User: My target is chorismate mutase from Halobacteria, and I have an 87-residue minibinder for it.

Target: MTPDTDANADTDTDADTDTAVNTESKVDGGIVTTESDSLESLRKEIKSIDRELVELIARRTYVADSIAQVKSEQGLPTTDEGQEARVMERAGINAEQFDVDANLVKAVFRLLIELNKVEQRQNR

Starting binder: QAYRELSGAEQAEWLRRLRQAQTALVLAFLEGTRTGSSFEELQAYLRAVAREAAGGFSDLQEQLFEAVDRQIEFLKENNMESIFDLQ

The predicted pose of the binder on its target:
């Protein structure tokens, strides 16, 4: 039986509140809008970034869960040291690409791997 | 109580909490490296997050603690103090 995703997943998106469009034309009038507008724009950008970060972590967890399901169906072990090494290698390469501390990025992915193992052990 | 001894509904909640804990612990790790200055502080913070996420499932809490502790031990063994980039 396939659970039906109810119509709530259909957008109740009332995306147009009065704040959705800033119709103030004061910006082009040579008058710098107040600090409130600039700060609010930056806060909005941070909220968007935070949302994307949570989404990506959650999506990665979902994919790892799917991988665990495939492994269970095929009788494969939870730990794959070769694959873990490749994840860590990519973390280092990506850290360099984005000029982020490689140890920090590797630590994050090491933690993700360890946490994924907890779920994988329960799915058998 | 071990996972396999739980009811089906309890197992579903256990798994839901585990999945949320993975996100929470990664975010807490990033925050802890920014605000903390030692592996001991980071470990304590992550364990607090894990306890909250486990929601009373003692087996889940224990397994999350083990994952946190293994993470901290790995960082110490590899001299990765640079993750606490002190500003």
């Amino acid at each position: 039986m396939t659970p039906d995703t109810d119509a709530n997943a259909d957008t109740d998106t009332d995306a147009d509140t009065d704040t959705a469009v800033n119709t103030e034309s004061k910006v082009d009038g040579g008058i710098v809008t107040t600090e409130s507008d600039s700060l609010e724009s930056l806060r909005k950008e941070i909220k968007s970034i935070d949302r994307e970060l949570v989404e990506l972590i959650a999506r990665r967890t979902y994919v790892a869960d799917s991988i665990a399901q495939v492994k269970s169906e095929q009788g494969l072990p939870t730990t794959d040291e070769g694959q873990e090494a490749r994840v860590m290698e990519r973390a280092g390469i990506n850290a360099e690409q984005f000029d982020v501390d490689a140890n920090l990025v590797k630590a994050v992915f090491r933690l993700l791997i360890e946490l994924n193992k907890v779920e994988q052990r329960q799915n058998r | 109580q071990a996972y396999r001894e739980l009811s089906g509904a309890e197992q579903a909640e256990w798994l839901r909490r585990l999945r949320q804990a993975q996100t929470a612990l990664v975010l807490a790790f990033l925050e802890g490296t920014r605000t903390g200055s030692s592996f001991e502080e980071l470990q304590a913070y992550l364990r607090a997050v894990a306890r909250e996420a486990a929601g009373g499932f003692s087996d889940l809490q224990e397994q999350l603690f083990e994952a946190v502790d293994r993470q901290i031990e790995f960082l110490k063994e590899n001299n990765m103090e640079s993750i606490f980039d002190l500003q």

Where does the binder sit?

Reply: On a mostly helical site, where the target's nonpolar Ile57, Leu104, Ala107, Val108, Leu111, Leu112 and Leu115 are bordered by polar and charged residues. The binder meets it with helices 1, 3 and 4. All structures and outcomes here come from computational prediction, with nothing measured in the lab.

User: Call the best design so far the reference. What do F29H and I83E do?

Reply: They are predicted to weaken binding greatly. Binder Phe29 lies against target Ala107, Val108 and Leu111, and binder Ile83 against target Asn103 and Leu104. The variant cannot be placed reliably. Polar replacements probably suit this greasy surface poorly, though either could be responsible.

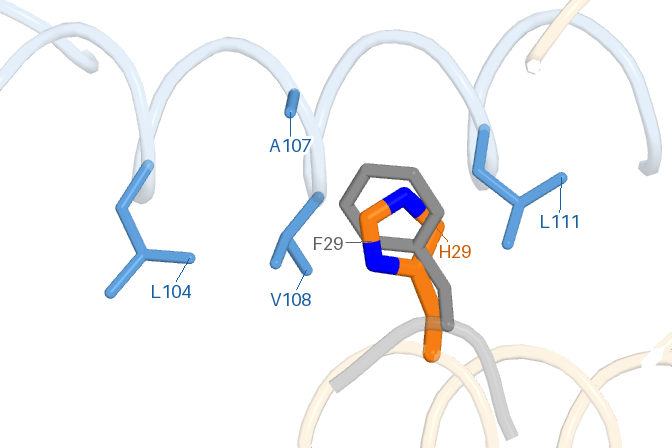
F29H, with the old side chain gray, the new one orange, and target Leu104, Ala107, Val108 and Leu111 blue. Dashes in these pictures mark polar contacts in a single prediction; the text follows the consensus of the predictions, so the two can differ.

User: What about Q71E with S82N?

Reply: This pair is predicted to strengthen binding and becomes the reference. In helix 3, Glu71 still meets target Leu111, adds Arg110, and moves a hydrogen bond from the backbone of Ala107 to that of Leu111. In helix 4, Asn82 keeps serine's hydrogen bond to target Asn103 and adds one to Asp101. Either mutation could supply the gain.

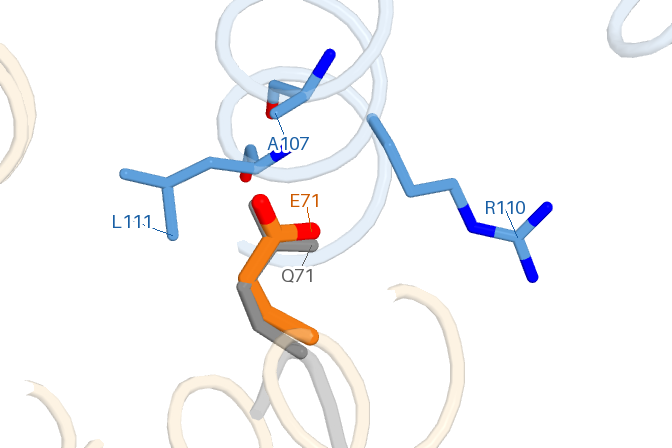
Q71E beside target Ala107, Arg110 and Leu111.

User: And F74Y with M80L?

Reply: Binding is predicted to weaken. Binder Phe74 touches target Met88 and Arg110, but tyrosine keeps only Arg110. Binder Met80 touches target Asn103 and Ala107, but leucine keeps only Asn103. Binder Asn82 also loses its bond to target Asp101, suggesting that this end loosens.

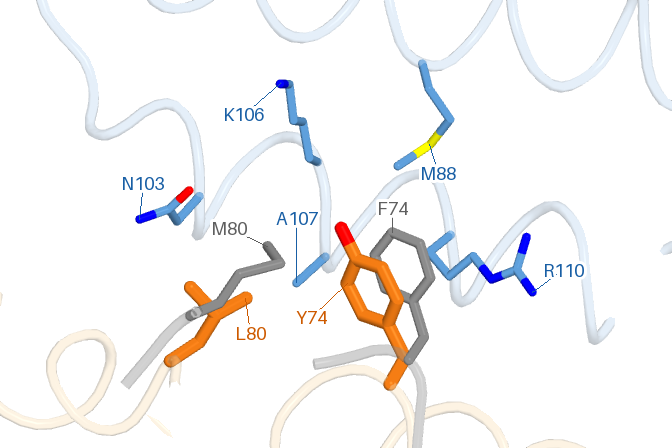
F74Y and M80L among target Met88, Asn103, Ala107 and Arg110.

User: What does E71T do?

Reply: It is predicted to strengthen binding, so Thr71 is carried forward. Threonine gives up the backbone hydrogen bond but stays against target Arg110 and Leu111, while binder Ala67 gains target Leu115. A smaller, uncharged side chain may let helix 3 settle closer.

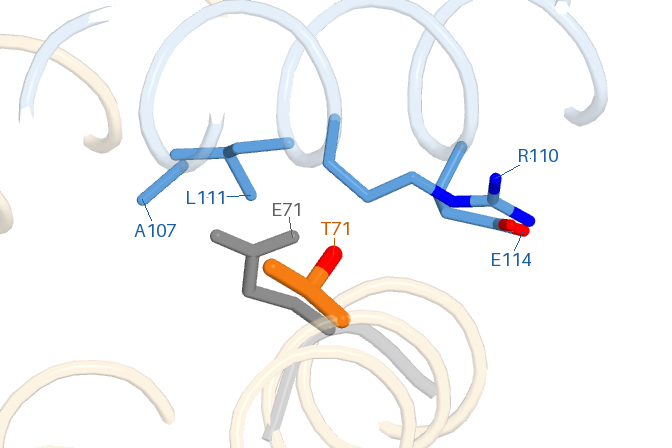
E71T near target Arg110, Leu111 and Glu114.

User: And E73D?

Reply: Predicted binding is essentially unchanged, and the reference stays. Neither acid at this helix 3 position makes lasting contact with the target.

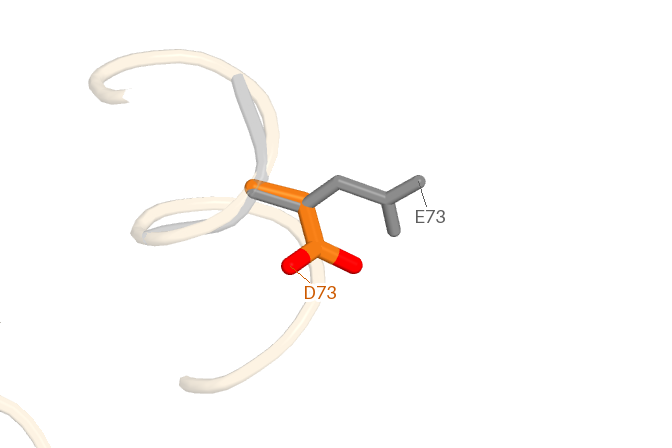
E73D, with no target residue near enough to draw.

User: How do Q22L and L86I fare?

Reply: They leave predicted binding about level. In helix 1, Leu22 keeps target Leu115 and adds Thr61, while binder Thr23 loses target Ile57. In the binder's tail, Ile86 meets target Asp101 and Leu104 just as leucine does.

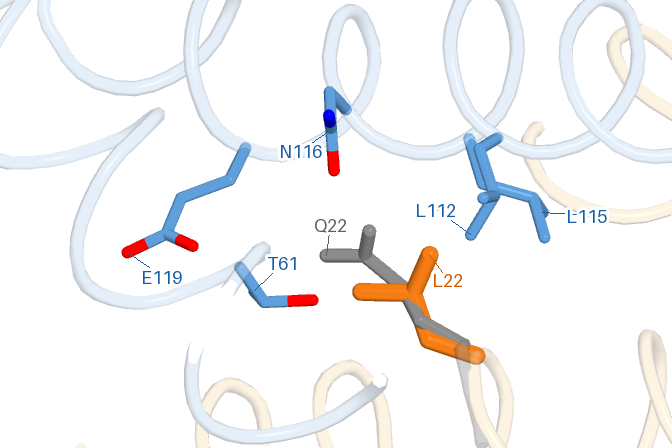
Q22L near target Thr61, Leu115 and Asn116.

User: Y3Q with L75I?

Reply: No real change is predicted. Binder Tyr3's contact with target Gln122 disappears and seems dispensable. Binder Ile75, nonpolar like leucine, still covers target Ala107.

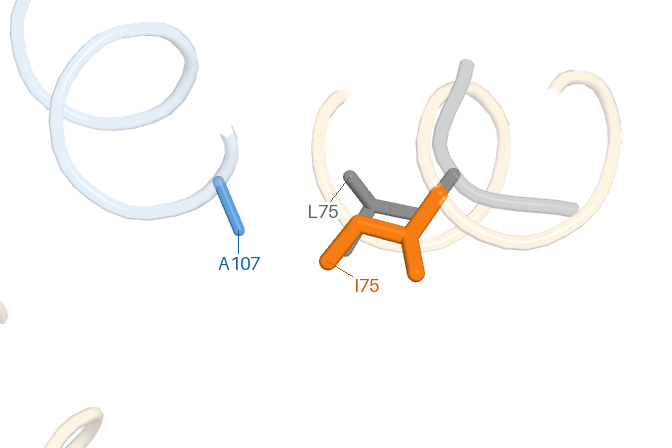
L75I beside target Ala107.

User: What about R19A, E66F and F74Y together?

Reply: Binding is predicted to stay much the same. Binder Ala19 loses arginine's salt bridge to target Asp65 and only grazes Thr61. Binder position 66 brushes target Arg121 either way, and binder Tyr74 here retains both target Met88 and Arg110. The salt bridge appears nonessential, unless the other mutations compensate.

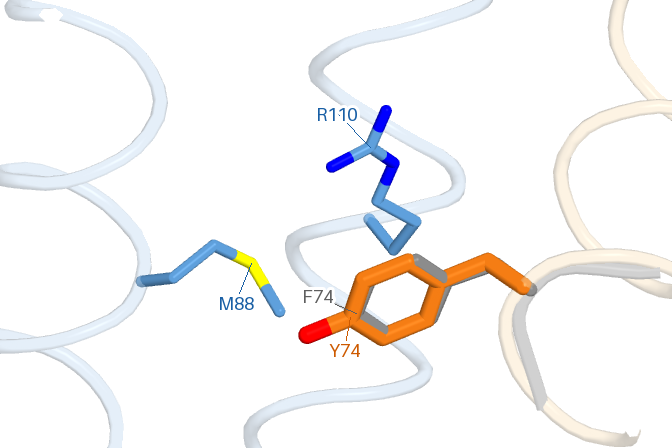
F74Y beside target Met88 and Arg110.

User: And L30E with M80L?

Reply: These are predicted to weaken binding. Binder Leu30 skims target Leu104 and Val108, whereas glutamate holds no contact. Binder Leu80 again misses target Ala107, and binder Asn82 and Leu86 lose target Asp101 and Leu104, respectively. Methionine's longer reach may matter, but M80L never appears alone.

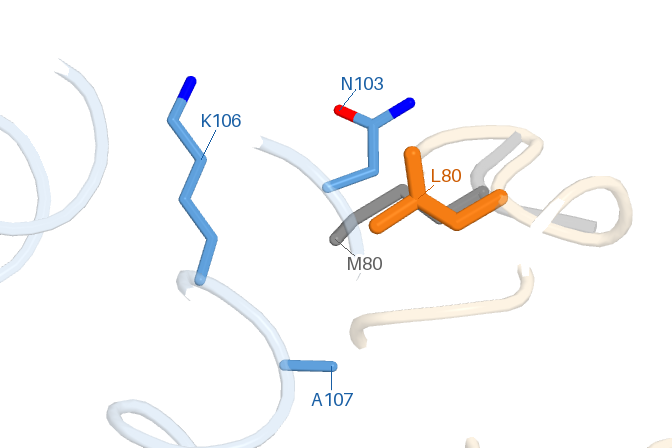
M80L near target Asn103, Lys106 and Ala107.

User: What happens with L18E, F29A and L86P?

Reply: The trio is predicted to weaken binding. Binder Glu18 keeps leucine's contacts with target Val118 and Glu119, but sets one negative charge beside another. Binder Ala29 loses target Ala107 and Val108 and hardly reaches Leu111, while binder Pro86 leaves target Asp101 and Leu104. Each is a plausible cost.

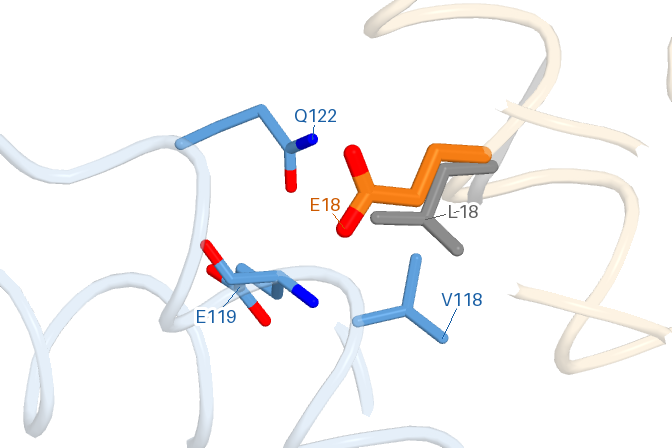
L18E near target Val118, Glu119 and Gln122.

User: Q22N with I83T?

Reply: Weaker binding is predicted. Binder Asn22 keeps target Leu115 and adds Thr61, but binder Thr83 loses isoleucine's hold on target Asn103 and Leu104. Contacts rearrange elsewhere, with binder Phe29 losing target Leu111. The smaller, more polar residue at 83 is a likely contributor, though unproven.

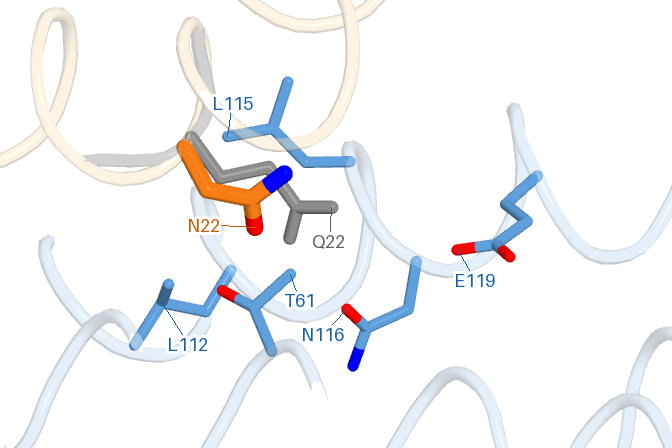
Q22N near target Thr61, Leu115 and Asn116.

User: How about V26L, A67I and N82S?

Reply: They are predicted to weaken binding sharply. Binder Leu26 adds target Val108 and Leu111 to Ile57 and Leu112, and binder Ile67 adds target Val118 to Glu114 and Leu115. However, binder Ser82 loses the bond to target Asp101, and binder Arg70 and Thr71 stop packing against target Glu114 and Arg110. The added bulk may crowd the interface.

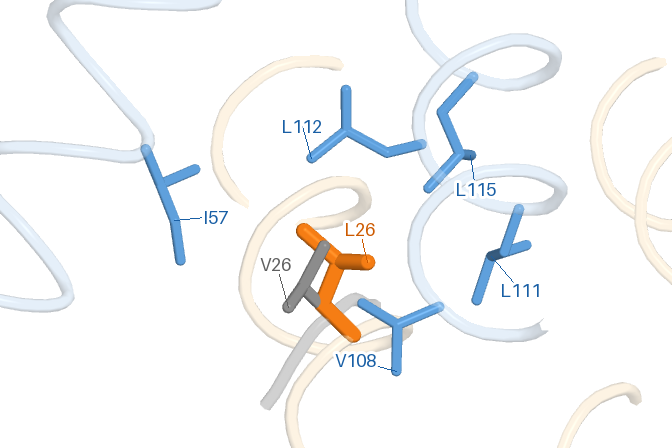
V26L among target Ile57, Val108, Leu111 and Leu112.

User: And A67I alone?

Reply: It is predicted to weaken binding greatly by itself. Isoleucine keeps alanine's partners, target Glu114 and Leu115, but binder Gln63, Arg70 and Thr71 lose their packing against target Val118, Glu114 and Arg110, respectively. The larger side chain probably props helix 3 away, which could also explain the previous variant.

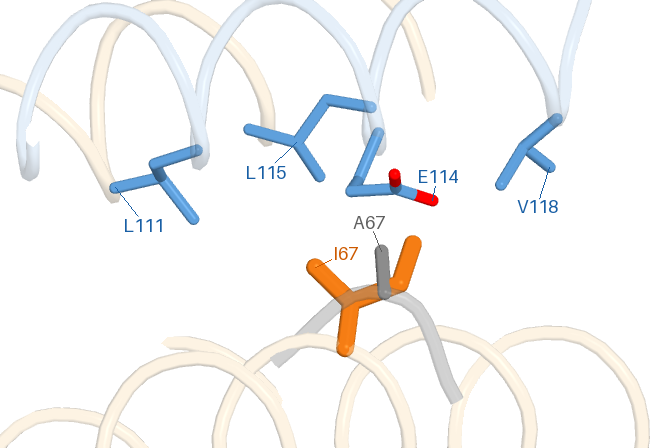
A67I among target Leu111, Glu114, Leu115 and Val118.

User: What does Q22E do?

Reply: Predicted binding holds about steady. Binder Glu22 stays on target Leu115 and hydrogen-bonds to Thr61, but approaches the target's negatively charged Glu119. Those effects may cancel.

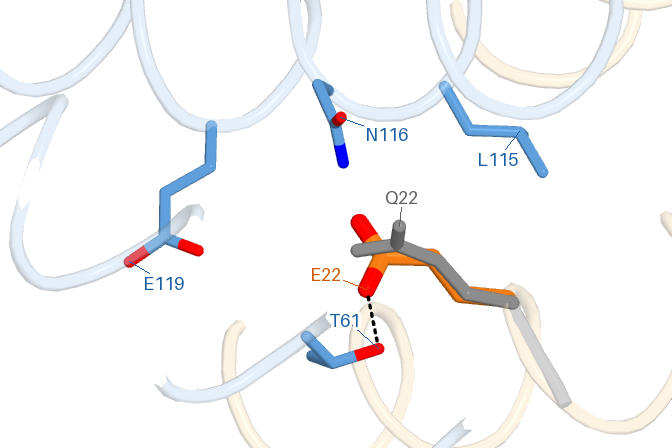
Q22E near target Thr61, Leu115 and Glu119.

User: And T23P, Q43R and A53E?

Reply: Together they are predicted to strengthen binding, and all three enter the reference. In helix 1, Pro23 touches target Val54 and Ile57 as threonine does, while binder Gln22 gains target Thr61. Positions 43 and 53, in helix 2, have no lasting target contact before or after. The contacts do not clearly explain the gain.

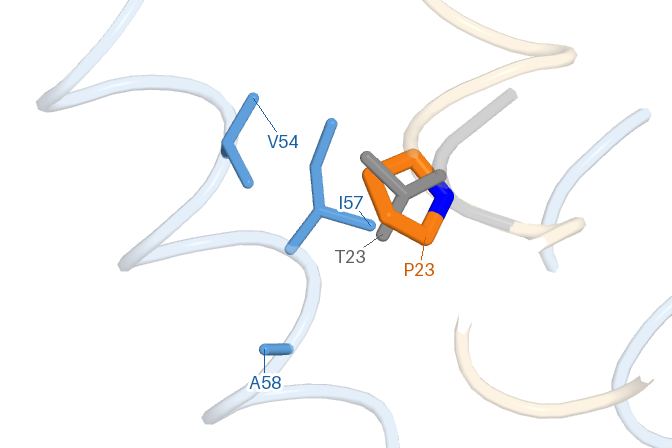
T23P beside target Val54, Ile57 and Ala58.

User: What about L75E?

Reply: This mutation is predicted to weaken binding severely. Binder Leu75 covers target Ala107, and with glutamate there the binder has no dependable placement. Since isoleucine is tolerated, the likely cost is burying a charge against a nonpolar patch.

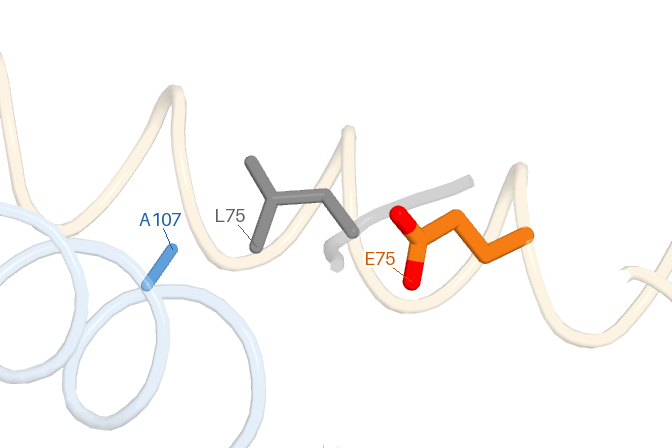
L75E, overlaid on the reference's pose, beside target Ala107.

User: R4E with P23W?

Reply: The pair is predicted to weaken binding. Binder Arg4 brushes target Gln122, Asn123 and Arg124, and glutamate loses those light contacts. Binder Trp23 meets the same target Val54 and Ile57 as proline. Its bulk may fit less well, but the contacts leave the cause open.

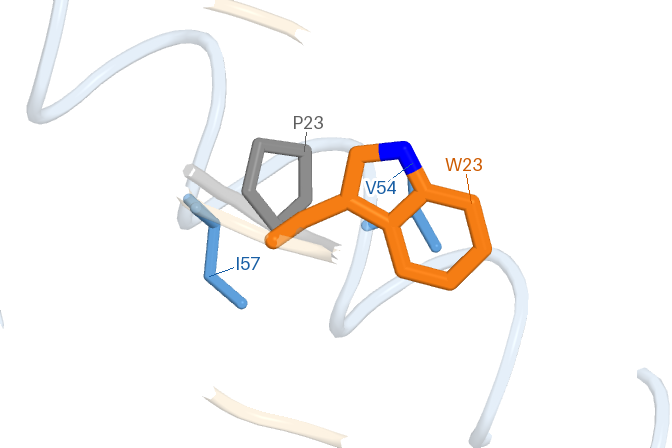
P23W beside target Val54 and Ile57.

User: And Q22E with F29E?

Reply: These are predicted to weaken binding by a wide margin. Binder Glu22 loses glutamine's hydrogen bond to target Asn116 and sits near Glu119. Binder Glu29 keeps target Leu111 but loses Ala107 and Val108, and the binder shifts. Q22E alone is neutral on an earlier reference, so replacing the ring with a charge is the likelier cause.

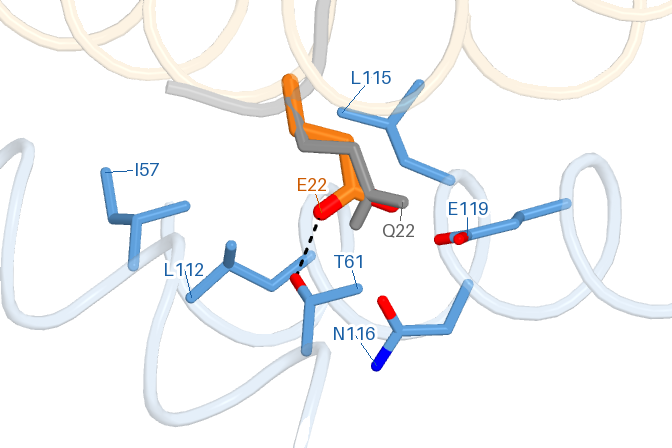
Q22E near target Thr61, Leu115, Asn116 and Glu119.

User: What does N82D do?

Reply: It makes little predicted difference. Binder Asp82 still hydrogen-bonds to target Asn103, but the bond to target Asp101 gives way to neighboring like charges, and binder Leu86 loses that residue too. The Asp101 bond therefore seems optional.

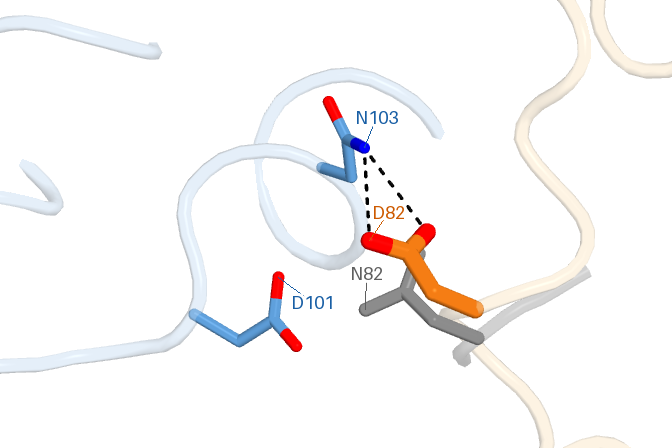
N82D beside target Asp101 and Asn103.

User: Which design comes out best?

Reply: The one carrying T23P, Q43R, A53E, Q71T and S82N, which together are predicted to strengthen binding greatly over the start, with a confidently modelled interface.

Final binder: QAYRELSGAEQAEWLRRLRQAQPALVLAFLEGTRTGSSFEELRAYLRAVAREEAGGFSDLQEQLFEAVDRTIEFLKENNMENIFDLQ

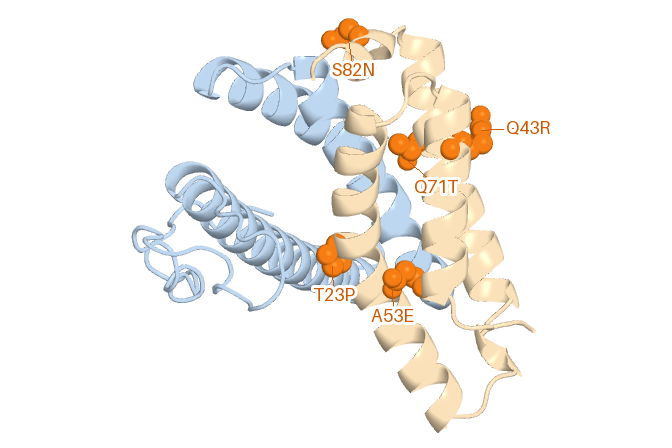
The final complex, with the target pale blue, the binder pale orange and the mutated side chains as orange spheres.

User: So what does this target want from a binder?

Reply: The predictions favor nonpolar cover for the target's Leu104, Ala107, Val108 and Leu111. On the binder, that means Phe29, leucine or isoleucine at 75, and probably Met80 and Ile83. Where helix 3 meets target Arg110, Leu111, Glu114 and Leu115, they favor compact side chains, the binder's Ala67 and Thr71.

Binder position 82 suits a hydrogen-bond partner for target Asn103. Pro23 is favored as part of a set with Arg43 and Glu53, while binder positions 3, 19, 22, 66 and 73 appear more forgiving.

The predictions argue against charge at binder positions 29 and 75 and extra bulk at 67. Less certainly, because those mutations come in combinations, they also disfavor a polar residue at 83 and an acid at 18, next to target Glu119.